# Editing a minibinder against a plant dioxygenase

The starting design is a 64-residue minibinder, mostly helical with a strand at its C-terminus. Its target is 1,2-dihydroxy-3-keto-5-methylthiopentene dioxygenase from flowering plants. Every structure and binding effect here is computed rather than measured in a laboratory.

Target sequence: MPGKLANFEEKLKNFFTEHMHADEETRYSLEGGGYFDVRDKDDKWLRIWIKEGDIIVLPAGIYHRFTLDAANHVKLMKLFLGEPVWTVHNRPQEDHPVWQEYVKSLTDDNAGGLVGAPWTSPLLANDKKKDWPIQ

Starting binder: QPKKNFIQIKLPPNPKDSKVIQRLLKVFKELGLTPVEGMTLIPRLTPEEVKKNFPGINSEIETL

A model of the two together, with the target as the first chain:
């Protein structure tokens, strides 16, 4: 359907435009996959590939973008608390208080619970063992 | 690739605390899931399982 195709293409364009949200974004891939691109501390792109069975967590205020991988298909479950408003704030947003709080948090030494747990580690790229068990 | 029976958590550099993930991990721990050499085997979630087993966590599906 032309209207449906136009909506799909508009979504892809919006997802791939670098932006932030004022709320934490947690996405779990039920089918297919894609790339979440984020900025590292030197403002350089880092590409995080999610595949079926992966969860990604993007902190509130982090600049990011999303695009499909070669499978050209993804079914994502959004996981959230309360009633967030997923307003898209296209970069630049350095005057936005949520972005300012995010950047400030990158230098805090008092990180809570999730940081340092084995399952939160990006060590999978450096792990000598295979990825998760193959079904 | 075969489907995985577990969830792999992906985080950007310098990860921050996540209340959604903390709540998920608490329930998984109660179900007996433990890390294996710096990894966690997390069972697959369905929307029905989230609704029934994770009160306070909401879900919506986005398909592209």

The binder's strand pairs backbone to backbone with target residues V74, L76, K78 and F80. Its first helix lies along target I55 and V57, and its second meets target T26 and L79. Each round edits the baseline, meaning the best design so far, and "position" always refers to the binder.

## Round 1

Q: The edits are I to M at position 21, which rests against target V57, and L to Q at position 24, which grazes target I55 and L79. Is there any binding benefit?

A: None. The pair is a large predicted liability, and the variant cannot be placed reliably. Polar glutamine may suit this greasy patch poorly, though methionine could share the blame.

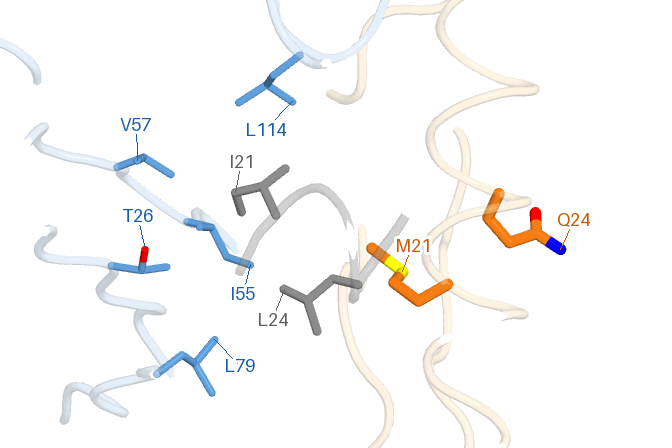
I to M at position 21 and L to Q at position 24, overlaid on the earlier pose near target I55, V57 and L79, with old side chains gray, new ones orange and target residues blue. The close-ups each come from a single predicted structure, whose polar contacts are dashed; a bond that most other predictions lack is treated as absent in the text.

## Round 2

Q: Binder S18 hydrogen-bonds to target E24, and binder L45 leans on target Y28. Does S to I at position 18 with L to I at position 45 tighten binding?

A: No, predicted binding is far weaker, with no dependable pose. Isoleucine lacks serine's hydroxyl and branches closer to the backbone than leucine, so either edit could hurt.

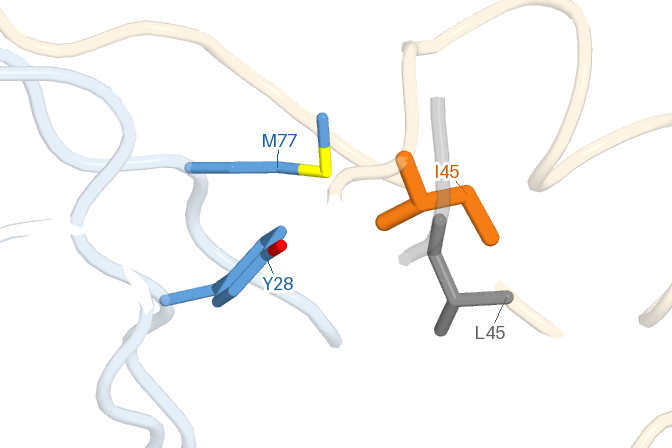
L to I at position 45, beside target Y28 and M77.

## Round 3

Q: Binder L45 meets target Y28, while binder E62 forms salt bridges with target K11 and K78. Is binding impaired by L to Y at position 45 plus E to A at position 62?

A: Yes, it is predicted to be impaired, and the pose is uncertain. Alanine cannot pair with the lysines, a plausible cost, though the bulkier tyrosine may also matter.

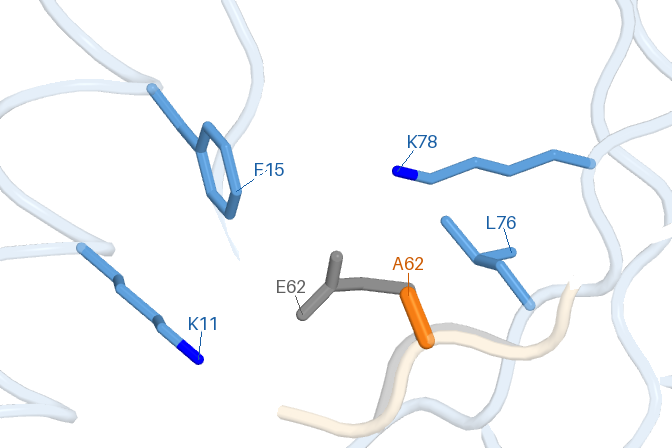
E to A at position 62, near target K11, F15 and K78.

## Round 4

Q: Binder K10 has a salt bridge to target D54, and binder V50 touches target L79. With K to M at position 10 and V to L at position 50, would the variant bind less well?

A: Yes, it is expected to bind less well. Without a trustworthy pose, the lost charge and the larger leucine cannot be told apart as causes.

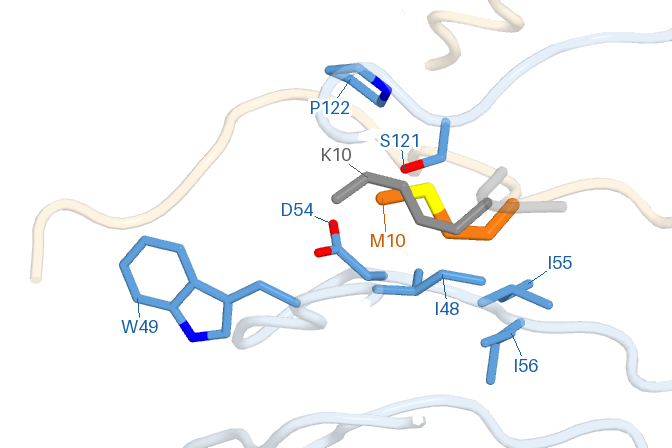
K to M at position 10, near target I48, W49 and D54.

## Round 5

Q: Binder P35 sits against target P118 and W119, and binder R44 pairs with target E52. How do P to E at position 35 and R to Y at position 44 change affinity?

A: Predicted affinity is about the same, so the baseline stays. Position 35 loses its contacts, while the tyrosine lies against target Y28 and L30 and retains arginine's hydrogen bond to the L30 backbone. This packing may offset the lost salt bridge.

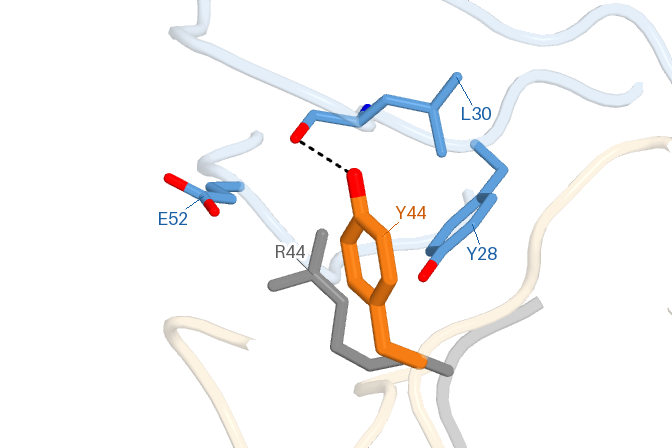
R to Y at position 44, with target Y28, L30 and E52.

## Round 6

Q: Binder L45 touches target Y28, and binder L64 nestles among target F15, F66, L68 and V74. Do L to F at position 45 and L to T at position 64 make a better binder?

A: No, the prediction is a poorer binder with no settled pose. Small, polar threonine probably fills the hydrophobic pocket less well, although its effect is not isolated.

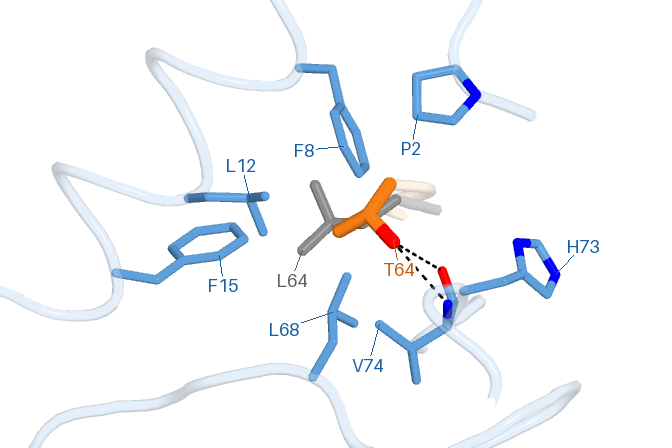
L to T at position 64, among target F15, L68 and V74.

## Round 7

Q: Binder K4 is near the like-charged target K51, and binder I61 rests on target K75 and M77. Is there any benefit from K to Q at position 4 with I to E at position 61?

A: No, the pair is a computed liability, and its placement is unclear. Losing isoleucine's nonpolar contact may outweigh any relief from charge repulsion.

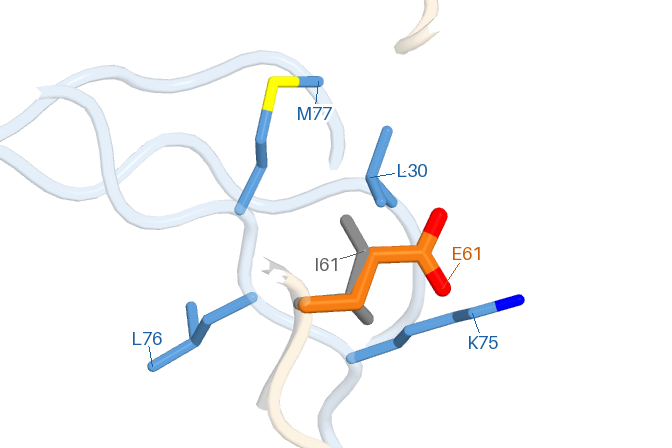
I to E at position 61, beside target K75 and M77.

## Round 8

Q: Binder P12 contacts target P59 and I62, and binder I61 contacts target K75 and M77. Does P to W at position 12 with I to R at position 61 give tighter binding?

A: No, modelled binding is weaker, and no reliable pose emerges. Both charges at position 61 now accompany losses, suggesting a nonpolar preference, though the large tryptophan could also interfere.

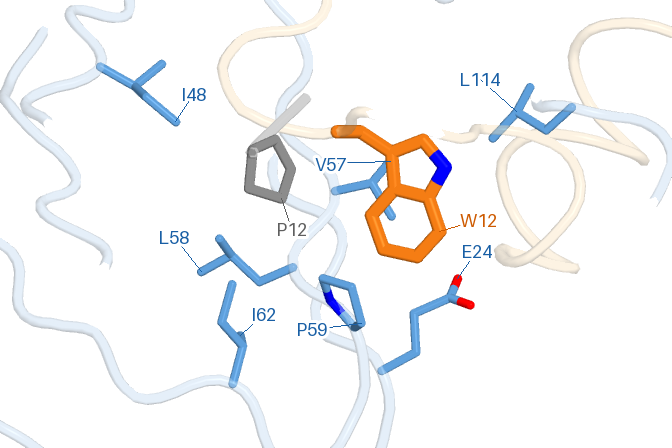
P to W at position 12, overlaid on the earlier pose near target V57, P59 and I62.

## Round 9

Q: The edits are K to N at position 3, I to M at position 7 and G to M at position 38. The lysine touches target E52, the isoleucine touches target Y28 and I55, and the glycine has no stable contact. Is binding impaired?

A: Not at all; predicted binding is enhanced, and all three edits enter the baseline. None of the new residues holds a steady target contact. The binder shifts, however, and its M39 now lies against target Y28 and hydrogen-bonds to it through the backbone, while binder L45 leaves that ring. The benefit may therefore be indirect.

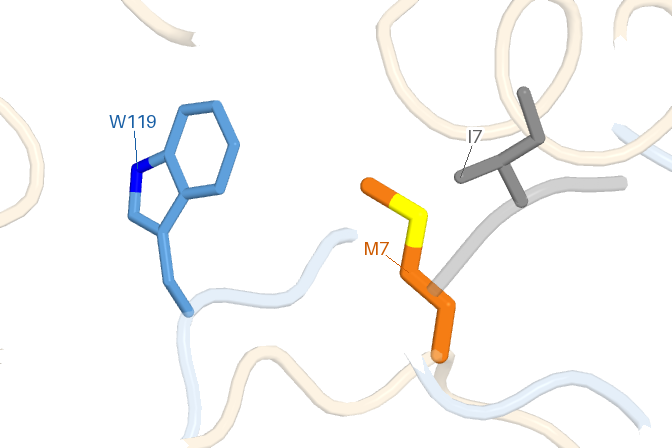
I to M at position 7, with target W119 and the old binder overlaid on the new pose.

## Round 10

Q: Binder K10 pairs with target D54 but is now also close to target K51, while binder N53 has no lasting contact. Would K to L at position 10 with N to K at position 53 bind less well?

A: No, it is expected to bind about as well, and neither edit is kept. In a shifted pose, leucine meets target V57 and the new lysine finds no steady partner. The salt bridge looks dispensable here, perhaps because a repulsion disappears with it.

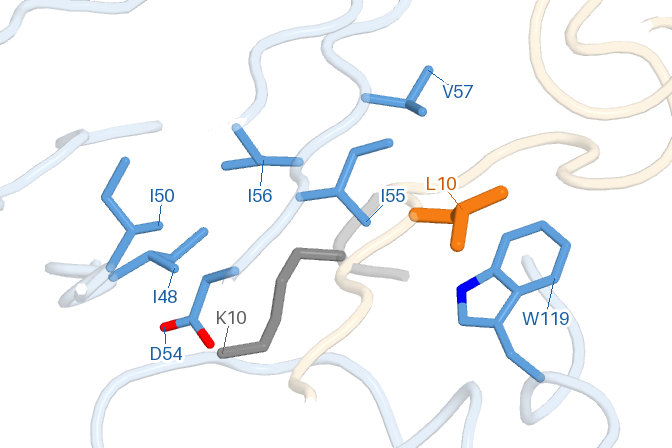
K to L at position 10, near target D54, I55 and V57.

## Round 11

Q: Binder I9 touches target I55 and W119, and binder L11 touches target V38, I48 and L114. How do I to S at position 9 and L to R at position 11 change affinity?

A: They raise predicted affinity, and both join the baseline. The pose moves, with the serine and arginine backbones hydrogen-bonding to target P118 and W119, respectively. The first helix gives up some earlier contacts, while binder G56 gains a backbone bond to target G82 and binder E60 meets target F80. Repositioning may matter more than either side chain's chemistry.

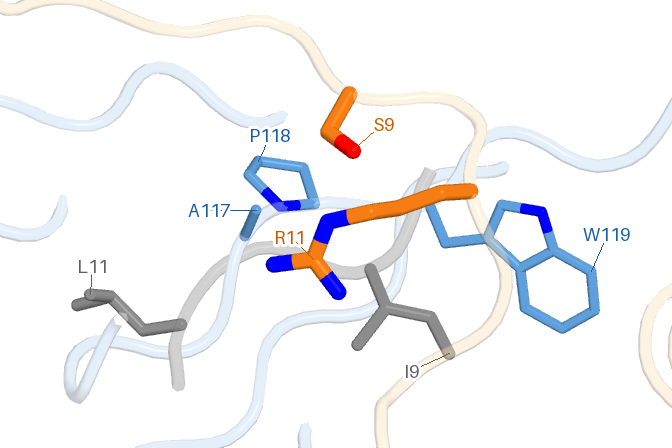
I to S at position 9 and L to R at position 11, near target P118 and W119, with the old binder overlaid on the new pose.

## Round 12

Q: Binder P35 now brushes target W119, and binder N53 touches target I134 and hydrogen-bonds to the backbone of target Q135. Is a version with P to F at position 35 and N to V at position 53 a better binder?

A: No, the two are computed to be on par, so the baseline holds. The pose shifts, phenylalanine reaches target L123, and valine makes no stable contact. Gains and losses may cancel.

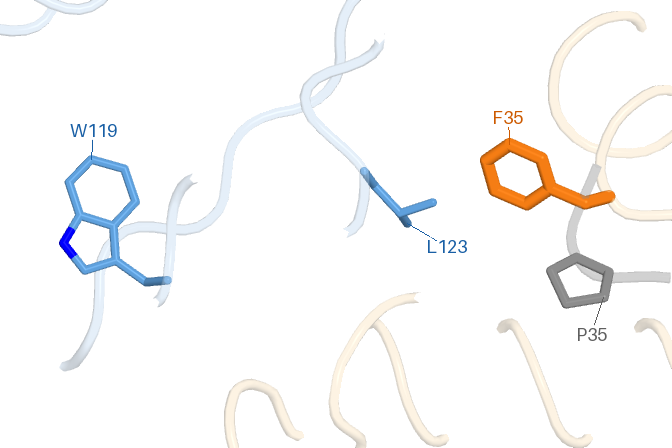
P to F at position 35, with target W119 and L123.

## Round 13

Q: Binder I57 lightly touches target L79 through L81, and binder T63 skims target K11 and H73 through K75. Is there any benefit from I to F at position 57 with T to E at position 63?

A: None; this is a large predicted liability, with no credible pose. Such light starting contacts do not explain so large a loss.

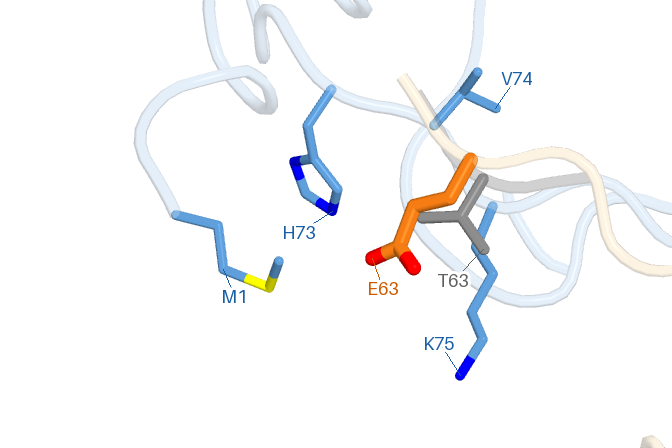
T to E at position 63, near target H73, V74 and K75.

## Round 14

Q: The edits are K to Y at position 10, L to F at position 41 and L to K at position 64. The old residues respectively graze target W119, rest on target W132 and fill the pocket around target F66. Is binding tighter?

A: No, it is predicted to be much weaker, and the pose is unresolved. A charge in the hydrophobic pocket is a likely cost, though the other edits may contribute.

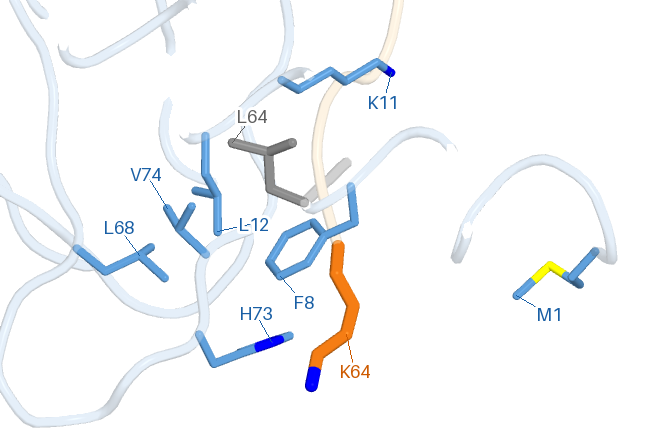
L to K at position 64, among target F8, K11, L68 and V74.

## Round 15

Q: Binder L45 brushes target M77, binder E60 lies across target K78 and F80, and binder L64 occupies its pocket. Is binding impaired by L to V at position 45, E to M at position 60 and L to Q at position 64?

A: Yes, severely in the prediction, which offers no reliable placement. A polar residue at position 64 is again a suspect, without being tested alone.

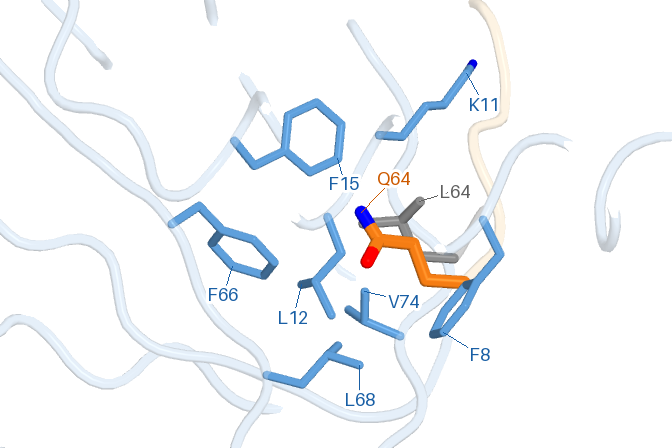
L to Q at position 64, among target F15, F66 and L68.

## Round 16

Q: Binder V20 sits against target T26 and L79 through L81, binder T40 skims target S121 and P122, and binder L64 fills the pocket. Would V to D at position 20, T to Y at position 40 and L to S at position 64 weaken binding?

A: Yes, the variant is expected to bind far less well, and its pose is in doubt. Aspartate and serine probably undermine two hydrophobic patches at once, while tyrosine's role is unknown.

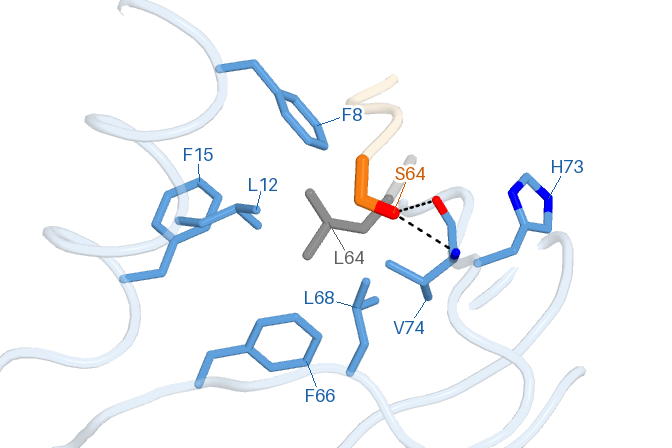
L to S at position 64, among target F15, F66 and V74.

## Round 17

Q: Binder Q8 hydrogen-bonds to target K51, and binder P12 now rests on target W119. How do Q to V at position 8 and P to F at position 12 change affinity?

A: Computed affinity rises, and both edits are carried forward. Valine only grazes target A117, phenylalanine just reaches target V115 and G116, and binder P13 leaves target W119. These sparse contacts do not explain the gain.

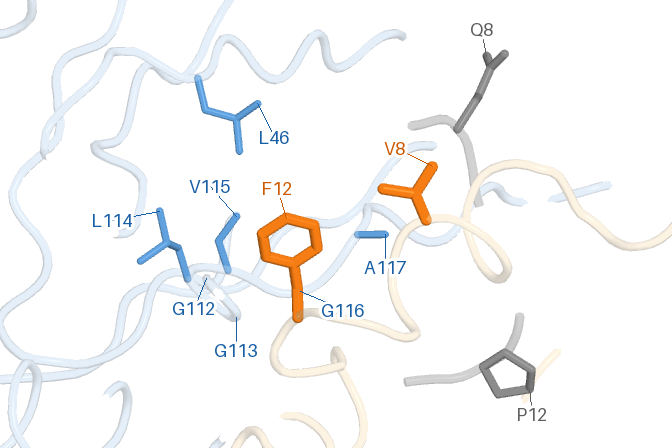
Q to V at position 8 and P to F at position 12, near target V115, G116 and A117, with the old binder overlaid on the new pose.

## Round 18

Q: Binder T40 touches target L123, while binder N58 pairs with target F80 and hydrogen-bonds to the backbone of target G82. Do T to V at position 40 and N to Y at position 58 make a better binder?

A: No, a poorer one is predicted, so the baseline stays. Valine retains the L123 contact and tyrosine the F80 pairing, but tyrosine touches G82 without the hydrogen bond. The pose shifts, and binder F28 and L45 both leave target W132. Either loss could contribute.

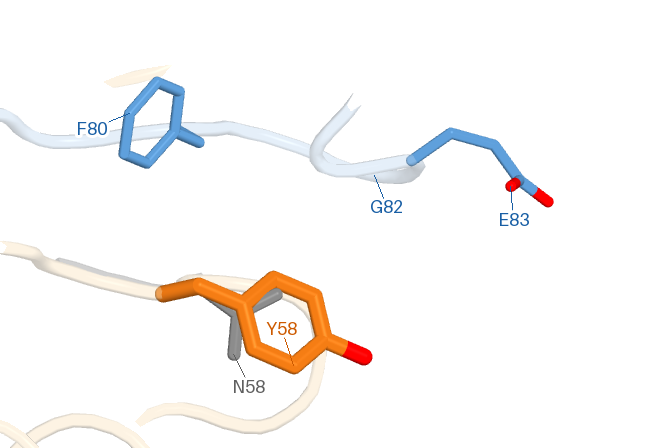
N to Y at position 58, beside target F80, G82 and E83.

## The resulting design

The best design comes from round 17 and is predicted to bind far better than the start, with a confidently modelled interface. It combines the edits of rounds 9, 11 and 17, giving binder residues N3, M7, V8, S9, R11, F12 and M38.

Final binder: QPNKNFMVSKRFPNPKDSKVIQRLLKVFKELGLTPVEMMTLIPRLTPEEVKKNFPGINSEIETL

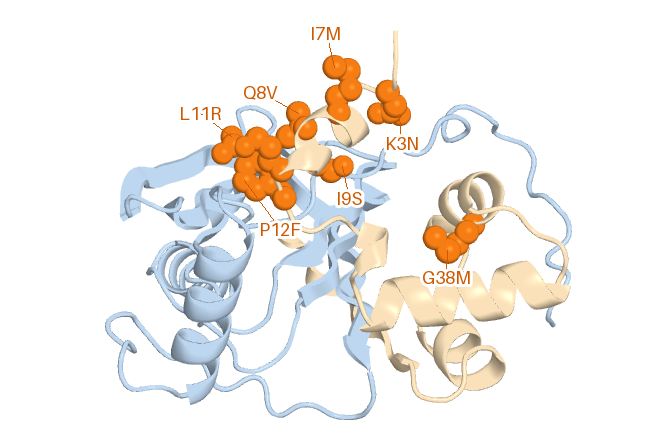
The whole final complex, with the target pale blue, the binder pale orange and side chains that differ from the start as orange spheres.

## What this target wants from a binder

Every round combines edits, so preferences at single positions are inferences. The predictions favor preserving the binder strand that pairs with target V74 through F80. That means leucine at position 64 for the hydrophobic pocket, an acid at position 62 for target K11 and K78, a nonpolar residue at position 61 against target M77, and asparagine at position 58 to hydrogen-bond with target G82.

Elsewhere, the favored design has a small hydrogen-bonding residue at position 18 for target E24, and hydrophobic residues at positions 20 and 21 for target L79 and V57. Nonpolar binder M39 and I42 cover target Y28, while binder F28, L41, L45 and F54 gather around target W132.

The predictions argue against polar or charged residues at position 64, charges at positions 20 and 61, and replacing leucine at position 45. The room for change lies mainly in and around the first helix, where every improving round makes edits, even though the new side chains themselves touch the target very little.